Nanobody substitutions against an archaeal DUF59 domain-containing protein

The starting design was a 122-residue nanobody modelled against a DUF59 domain-containing protein from Archaea. Every structure and binding effect described here was computed, not measured.

Target sequence: MSRKKRDYAARNLARILKERTDPHGYPMNDEGIVRRLTISDEGDVKMWLKPKMAHCPCCLHDMLLLKEEIGSQRGVSSVKFKIVDIPGSEEWDAALS

Starting nanobody: QVQLQESGGGLVQAGGSLRLSCAASGNILDNARYGWYRQAPGKEREFVAGIIEFFGLRYADSVKGRFTISRDNAKNTVYLQMNSLKPEDTAVYYCAVEQRGEDYDAPPTYYWGQGTQVTVSS

Predicted structure:
Amino acid sequence: MSRKKRDYAARNLARILKERTDPHGYPMNDEGIVRRLTISDEGDVKMWLKPKMAHCPCCLHDMLLLKEEIGSQRGVSSVKFKIVDIPGSEEWDAALS
Amino acid sequence: QVQLQESGGGLVQAGGSLRLSCAASGNILDNARYGWYRQAPGKEREFVAGIIEFFGLRYADSVKGRFTISRDNAKNTVYLQMNSLKPEDTAVYYCAVEQRGEDYDAPPTYYWGQGTQVTVSS
């Protein structure tokens, strides 16, 4: 698949993350929440996310909205989130799958 | 493997400018992070500037406003434009690439160039 698909996805993800904050006002683009991000040439997006709070239903809901928004972008074929660096990450992963 | 070659160093008077280049080659992952570091004689290597895809540019406080990092993706080349140079900027400047694989818990791999000397005379 062409590098152009990945390039569209990358531009869209950069735009979405640049001005986005979590429900508590923390920026998404300063590496505090989005810990790692990869995009394949086929447009498969994987993001490793650290919620600022381990028990935050509004944060979980916001991540579901983010996942849907990313999935609708040109160049994006799939979106997978992995929750990292908090206790109870498996419950978050299940809810976001 | 990733190979890095710096160029553009030299001798310049205080207040002058230099532009460093770093040509990167090899198996470079799309999520690679590019950076410039420097090491003055008798001192530890310190961070100067970096590019983090999706997250923007980073600068050490000592160079903010004077140095600009940029990347030409088509050429896999990273640049450091150094303006308003001071004698304390004298150092060997290193290009670095950090790569991370699919295993989140595995440590990153770092690749370094051999460095280019920058000397700023008063």

Numbering runs sequentially along each chain, without an antibody scheme. In CDR1, binder D30 formed salt bridges with target R3 and R6, N31 lay against target T38, and R33 paired with target E31. In CDR2, E53 paired with target R6, F54 sat between a target helix (A10, L13, A14) and strand (L37, I39), and F55 rested on target loop residues N29, E31 and V34. In CDR3, R100 and G101 met target R36, E102 paired with target K46, and Y104 lay among target R35, R36, W48, V84 and D85.

Substitutions always refer to the binder. Each round was built on and compared with the baseline, the best design up to that point.

1. R33->H/F54->L made predicted affinity fall sharply, and no reliable pose emerged. Histidine, shorter and mostly neutral, was a poor stand-in for the arginine paired with target E31, while leucine offered less surface to the hydrophobic patch between helix and strand. Either could have been responsible.

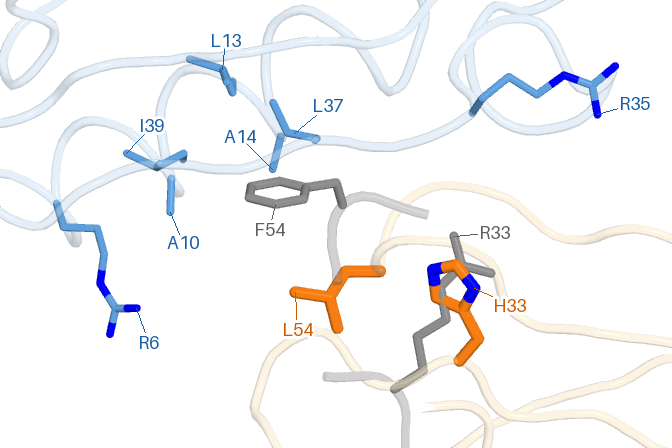
F54->L and R33->H near target A10, L13, A14, R35, L37 and I39, with old side chains gray, new ones orange and target residues blue. Dashes in these pictures mark polar contacts in a single prediction; a bond that most other predictions lack is treated as absent in the text.

2. F54->I/D103->N/Y104->K was predicted to bind far worse, with no dependable placement. Binder D103 had only grazed target R36, so the aromatic losses seemed likelier causes. Lysine at 104 also brought positive charge toward target R35 and R36, where tyrosine had packed and hydrogen-bonded.

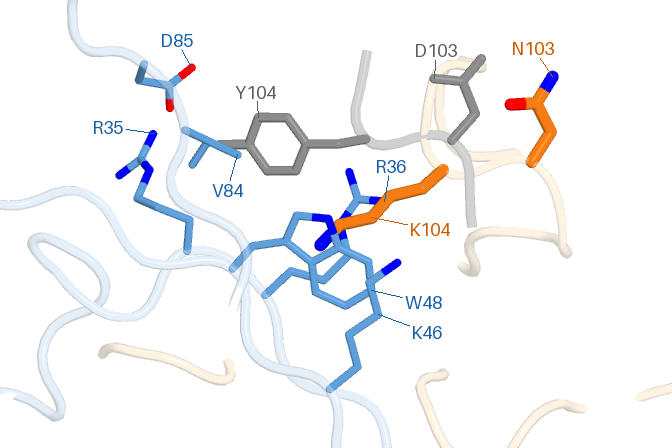
Y104->K and D103->N, overlaid on the earlier pose, beside target R35, R36, W48 and D85.

3. With L29->F, predicted affinity rose, and the variant became the baseline. Neither side chain at this CDR1 position touched the target consistently, and binder N31 lost its packing on target T38. The contacts did not explain the gain, though the ring may have helped shape the loop.

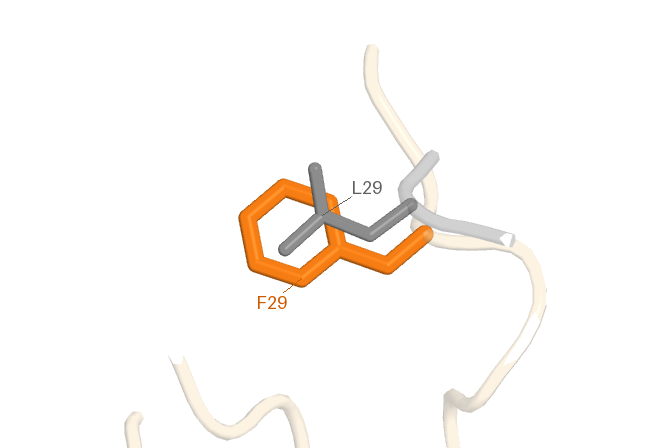
L29->F, with no target residue near enough to be drawn.

4. D30->L/F55->V underperformed badly in silico. Leucine reached target I39 but gave up the salt bridges to target R3 and R6, and binder E53 lost R6 too. Valine at 55 kept only target E31, letting go of N29 and V34. New CDR3 contacts with target W48 and R36 evidently did not compensate.

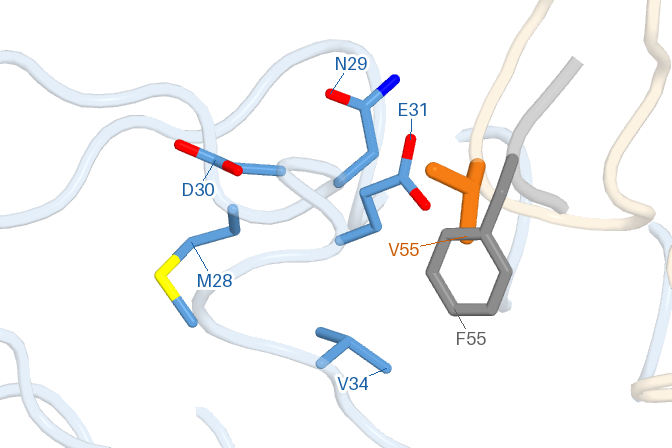
F55->V beside target N29, E31 and V34.

5. The modelled interface deteriorated with G56->K. Glycine had made no lasting contact, whereas lysine hydrogen-bonded to the backbone of target N29. Despite some new packing elsewhere, the salt bridges from binder D30 to target R3 and binder E53 to target R6 disappeared, and F54 left target A10. That rearrangement may have cost more than the bond returned.

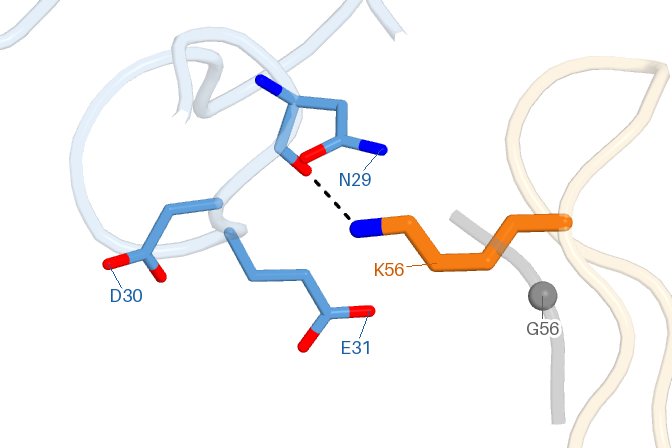
G56->K beside target N29, D30 and E31.

6. N31->L/F54->M/R58->N produced a steep fall in predicted affinity and no credible pose. Binder N31 had only skimmed the target strand, but methionine replaced a rigid ring with a flexible chain, and asparagine removed a salt bridge that R58 made to target E31 in this baseline. Their effects could not be separated.

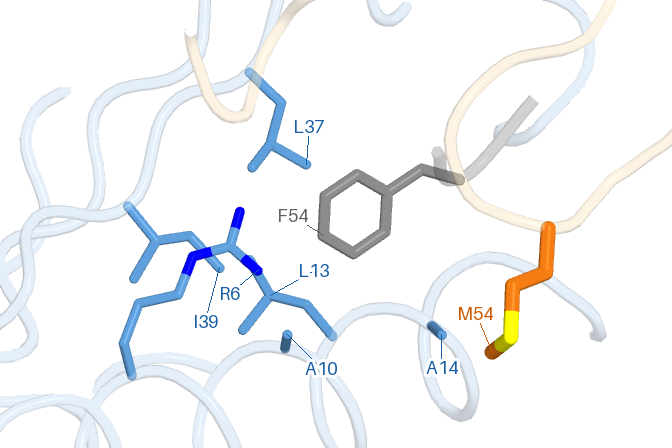
F54->M, overlaid on the earlier pose, near target A10, A14, L37 and I39.

7. E102->S was predicted to bind worse. The CDR3 glutamate had formed a salt bridge with target K46, while the short, neutral serine merely brushed target R36. Losing that charge pair was the likely cost in this baseline.

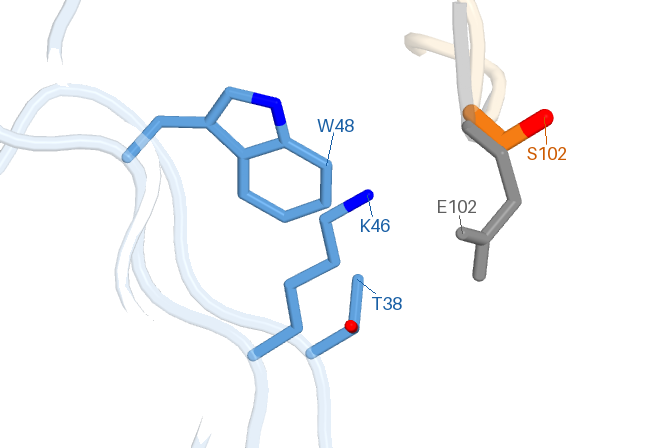
E102->S near target T38, K46 and W48.

8. For F54->L alone, predicted affinity fell. Leucine touched the same target residues as phenylalanine (A10, A14, L37 and I39), while binder F55 gained target L17 and Y104 gained a hydrogen bond to target R35. No lost contact explained the decline, but the smaller side chain may have filled the patch less completely.

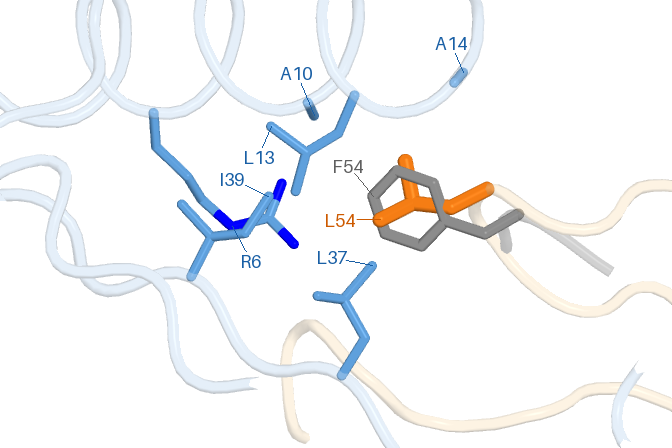
F54->L among target A10, A14, L37 and I39.

9. F54->V/Y104->K underperformed by a wide margin in silico and could not be placed with confidence. Valine shortened the side chain at 54 further, and lysine again removed the ring lying against target W48 and V84. As in round 2, separate anchoring points were probably weakened together.

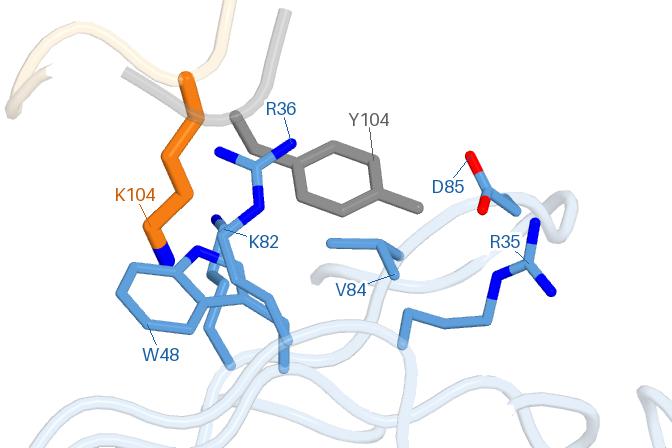
Y104->K, overlaid on the earlier pose, near target R35, R36, W48 and D85.

10. D30->S/R33->W/Y104->S was predicted to bind much worse, and its pose was unresolved. The substitutions removed the charges paired with target R3, R6 and E31, along with the tyrosine that hydrogen-bonded to target D85. Serine kept a hydroxyl at 104 but had neither the reach nor the flat face of tyrosine.

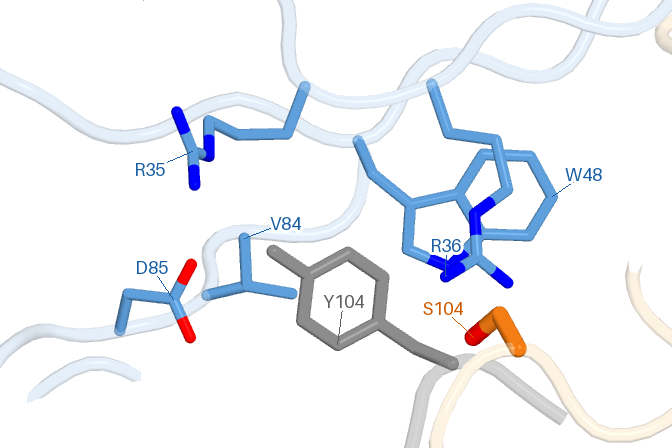
Y104->S, overlaid on the earlier pose, near target R35, W48, V84 and D85.

11. After D30->S/F55->I, the modelled interface deteriorated markedly. Serine made only glancing contact with target R6, T38 and I39 in place of aspartate's salt bridges. Isoleucine held target N29 but lost E31 and V34. As in round 4, losing the acid and the ring together apparently outweighed small gains elsewhere.

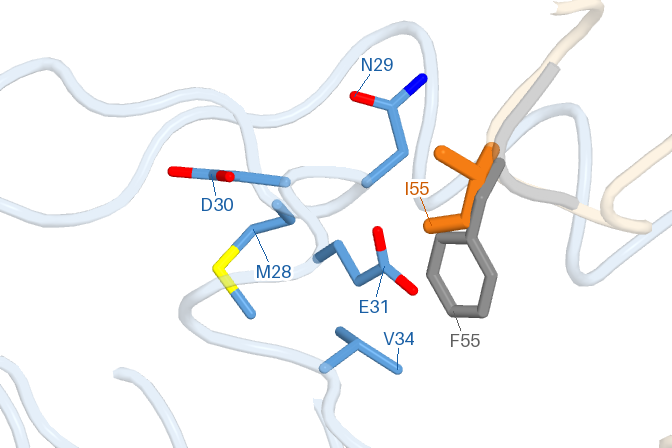
F55->I beside target N29, E31 and V34.

12. F55->I by itself sent predicted affinity far down, leaving no trustworthy pose. The change at 55 was therefore enough for a large loss even with binder D30 intact. A broad ring probably covered target N29, E31 and V34 in a way that branched aliphatic side chains could not.

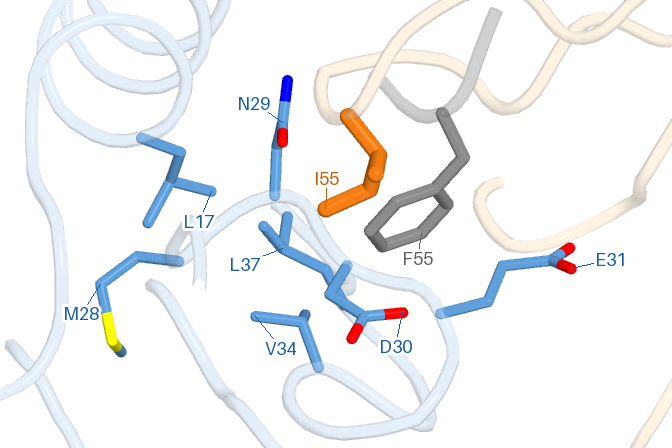
F55->I near target L17, N29, E31, V34 and L37.

13. D30->E/R100->L/Y104->F underperformed in silico. Glutamate kept the salt bridge to target R3 but only packed against R6. Leucine at 100 removed a positive charge beside target R36 and lay against R36 and T38. Phenylalanine, lacking the hydroxyl that could bond to target D85, settled elsewhere, on target K46, W48, K80, F81 and K82. Binder N31 gained hydrogen bonds, but G101 lost its backbone bond to target R36. The CDR3 shift was a plausible cause, though no substitution was isolated.

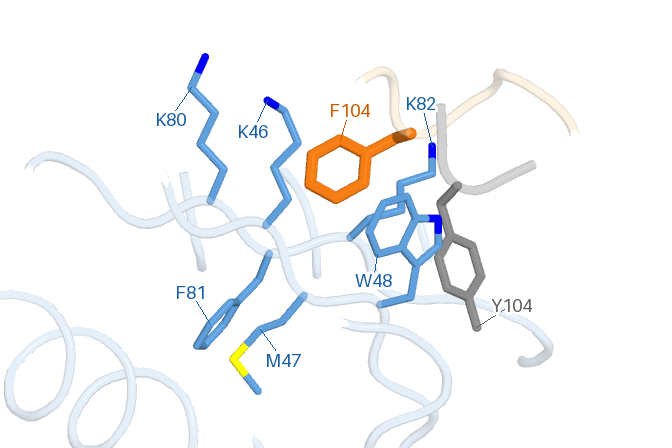
Y104->F near target K46, W48, K80, F81 and K82, with the old binder overlaid on the new pose.

14. Predicted affinity dropped heavily with N31->M/Y104->D, and no convincing pose was found. Methionine added bulk where asparagine had lightly touched the target strand. Aspartate might have suited the target arginines near 104, but it removed the ring and brought negative charge toward target D85.

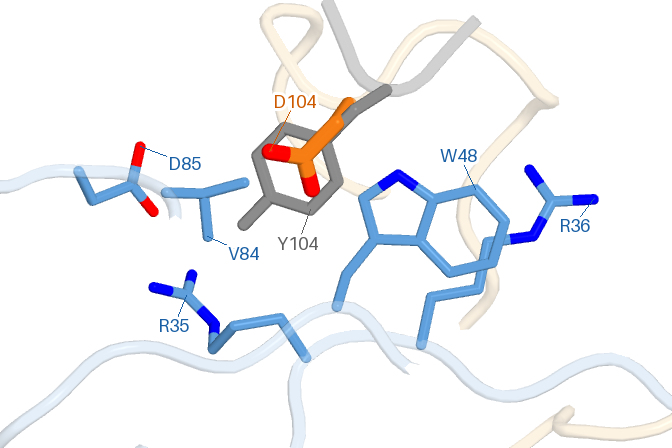
Y104->D near target R35, R36, W48 and D85.

15. E53->G/F55->V/R58->Y was predicted to bind far worse, without a well-defined placement. These CDR2 changes removed salt bridges to target R6 and E31 and shrank the side chain covering the target loop. Round 12 suggested that losing the F55 ring could account for much of this.

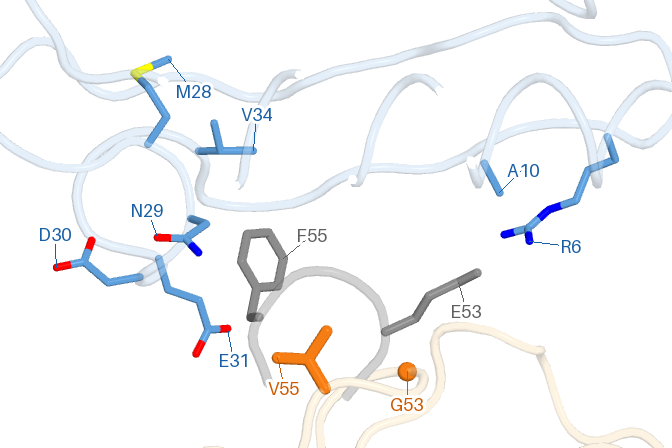
F55->V and E53->G, overlaid on the earlier pose, near target R6, N29, E31 and V34.

16. With I52->R/G56->K/Y110->T, the modelled interface improved, and all three entered the baseline. Isoleucine had scarcely reached target E31, whereas arginine formed a salt bridge with it and hydrogen-bonded to the backbone of target R35. Binder K56 packed on target N29 and D30 and made a backbone-to-backbone hydrogen bond with N29. Position 110 had no stable target contact before or after. Since G56->K alone had lowered predicted affinity, its company mattered. R52 was the plausible contributor, but was not tested separately.

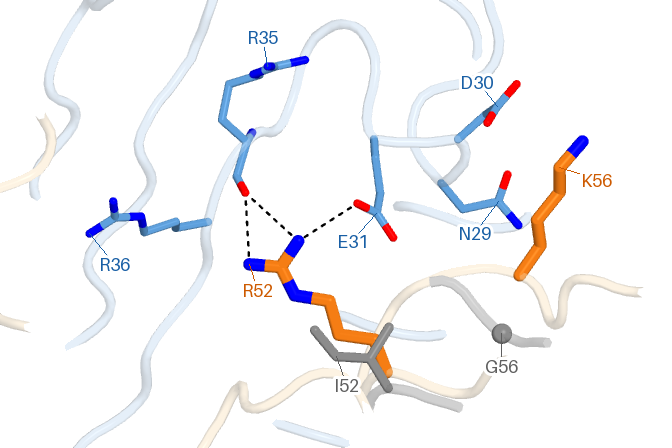
I52->R and G56->K beside target N29, D30, E31 and R35.

17. Y34->M/E102->S outperformed the baseline in silico and replaced it. Neither residue at binder position 34 held a target contact. Unlike in round 7, E102 no longer paired with target K46 and only grazed R36, as serine did, so there was probably little to lose. Binder D30 gained packing on target T38 and a hydrogen bond to the I39 backbone, and binder N31 packed on target L37. Binder R100 stopped crowding the like-charged target R36, although Y104 lost its backbone bond there. Neither substitution could be credited alone.

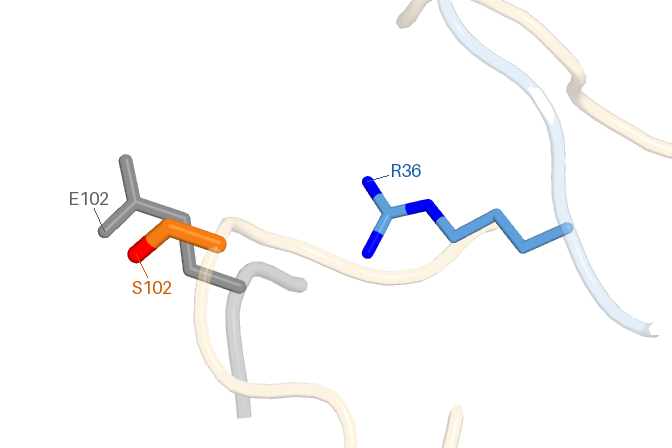
E102->S beside target R36.

18. F54->W was predicted to bind much worse. Tryptophan kept target A10, L37 and I39 and reached R6, but lost L13 and A14. Binder D30 lost its contacts with target T38 and I39, and R100 traded a backbone bond for renewed crowding against target R36. The larger ring apparently did not fit without disturbing its neighbours.

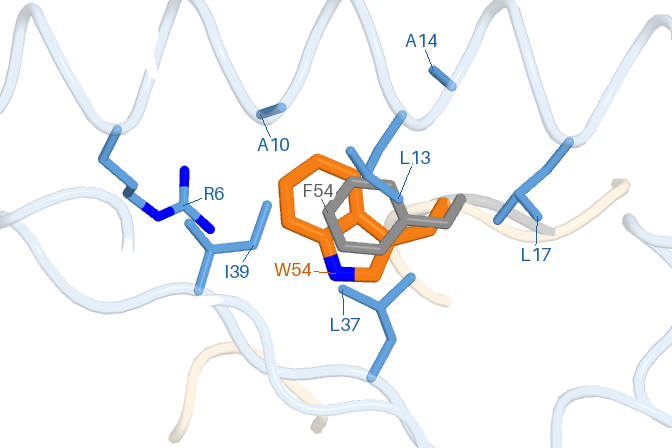
F54->W among target R6, A10, L13, A14, L37 and I39.

The best design came from round 17 and carried L29->F/Y34->M/I52->R/G56->K/E102->S/Y110->T. It was predicted to bind far better than the start, with a confidently modelled interface.

Final nanobody: QVQLQESGGGLVQAGGSLRLSCAASGNIFDNARMGWYRQAPGKEREFVAGIREFFKLRYADSVKGRFTISRDNAKNTVYLQMNSLKPEDTAVYYCAVEQRGSDYDAPPTTYWGQGTQVTVSS

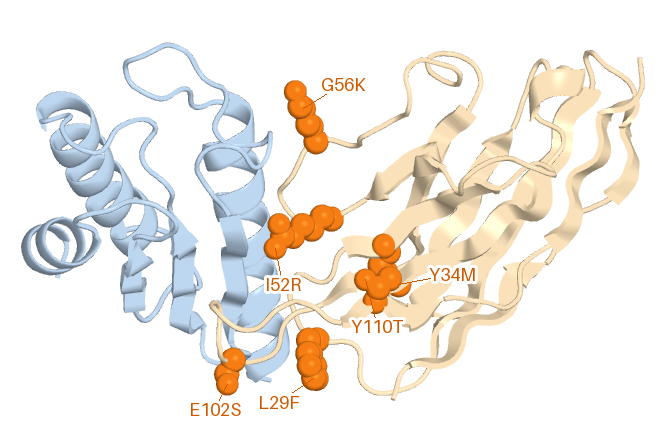
The final complex, with the target pale blue, the binder pale orange and side chains that differ from the start as orange spheres.

Against this target, the predictions favored an aromatic core. Binder position 54 preferred phenylalanine between the target helix and L37/I39, with leucine apparently too small and tryptophan too large. Position 55 preferred phenylalanine over the target's N29, E31 and V34. Tyrosine at 104 suited target R35, W48, V84 and D85, although it was never replaced on its own.

Around that core, the favored design placed acids at binder 30 and 53 toward target R6, and arginines at 33 and 52 toward target E31. Binder D30, N31, R52, R100 and G101 hydrogen-bonded along the target's R35–I39 strand. Lysine at 56 was favored only alongside other changes, and glutamate at 102 appeared useful only while it reached target K46. The predictions argued against aliphatic replacements at 54 or 55, small or charged residues at 104, and removing the charge pairs to target R6 and E31.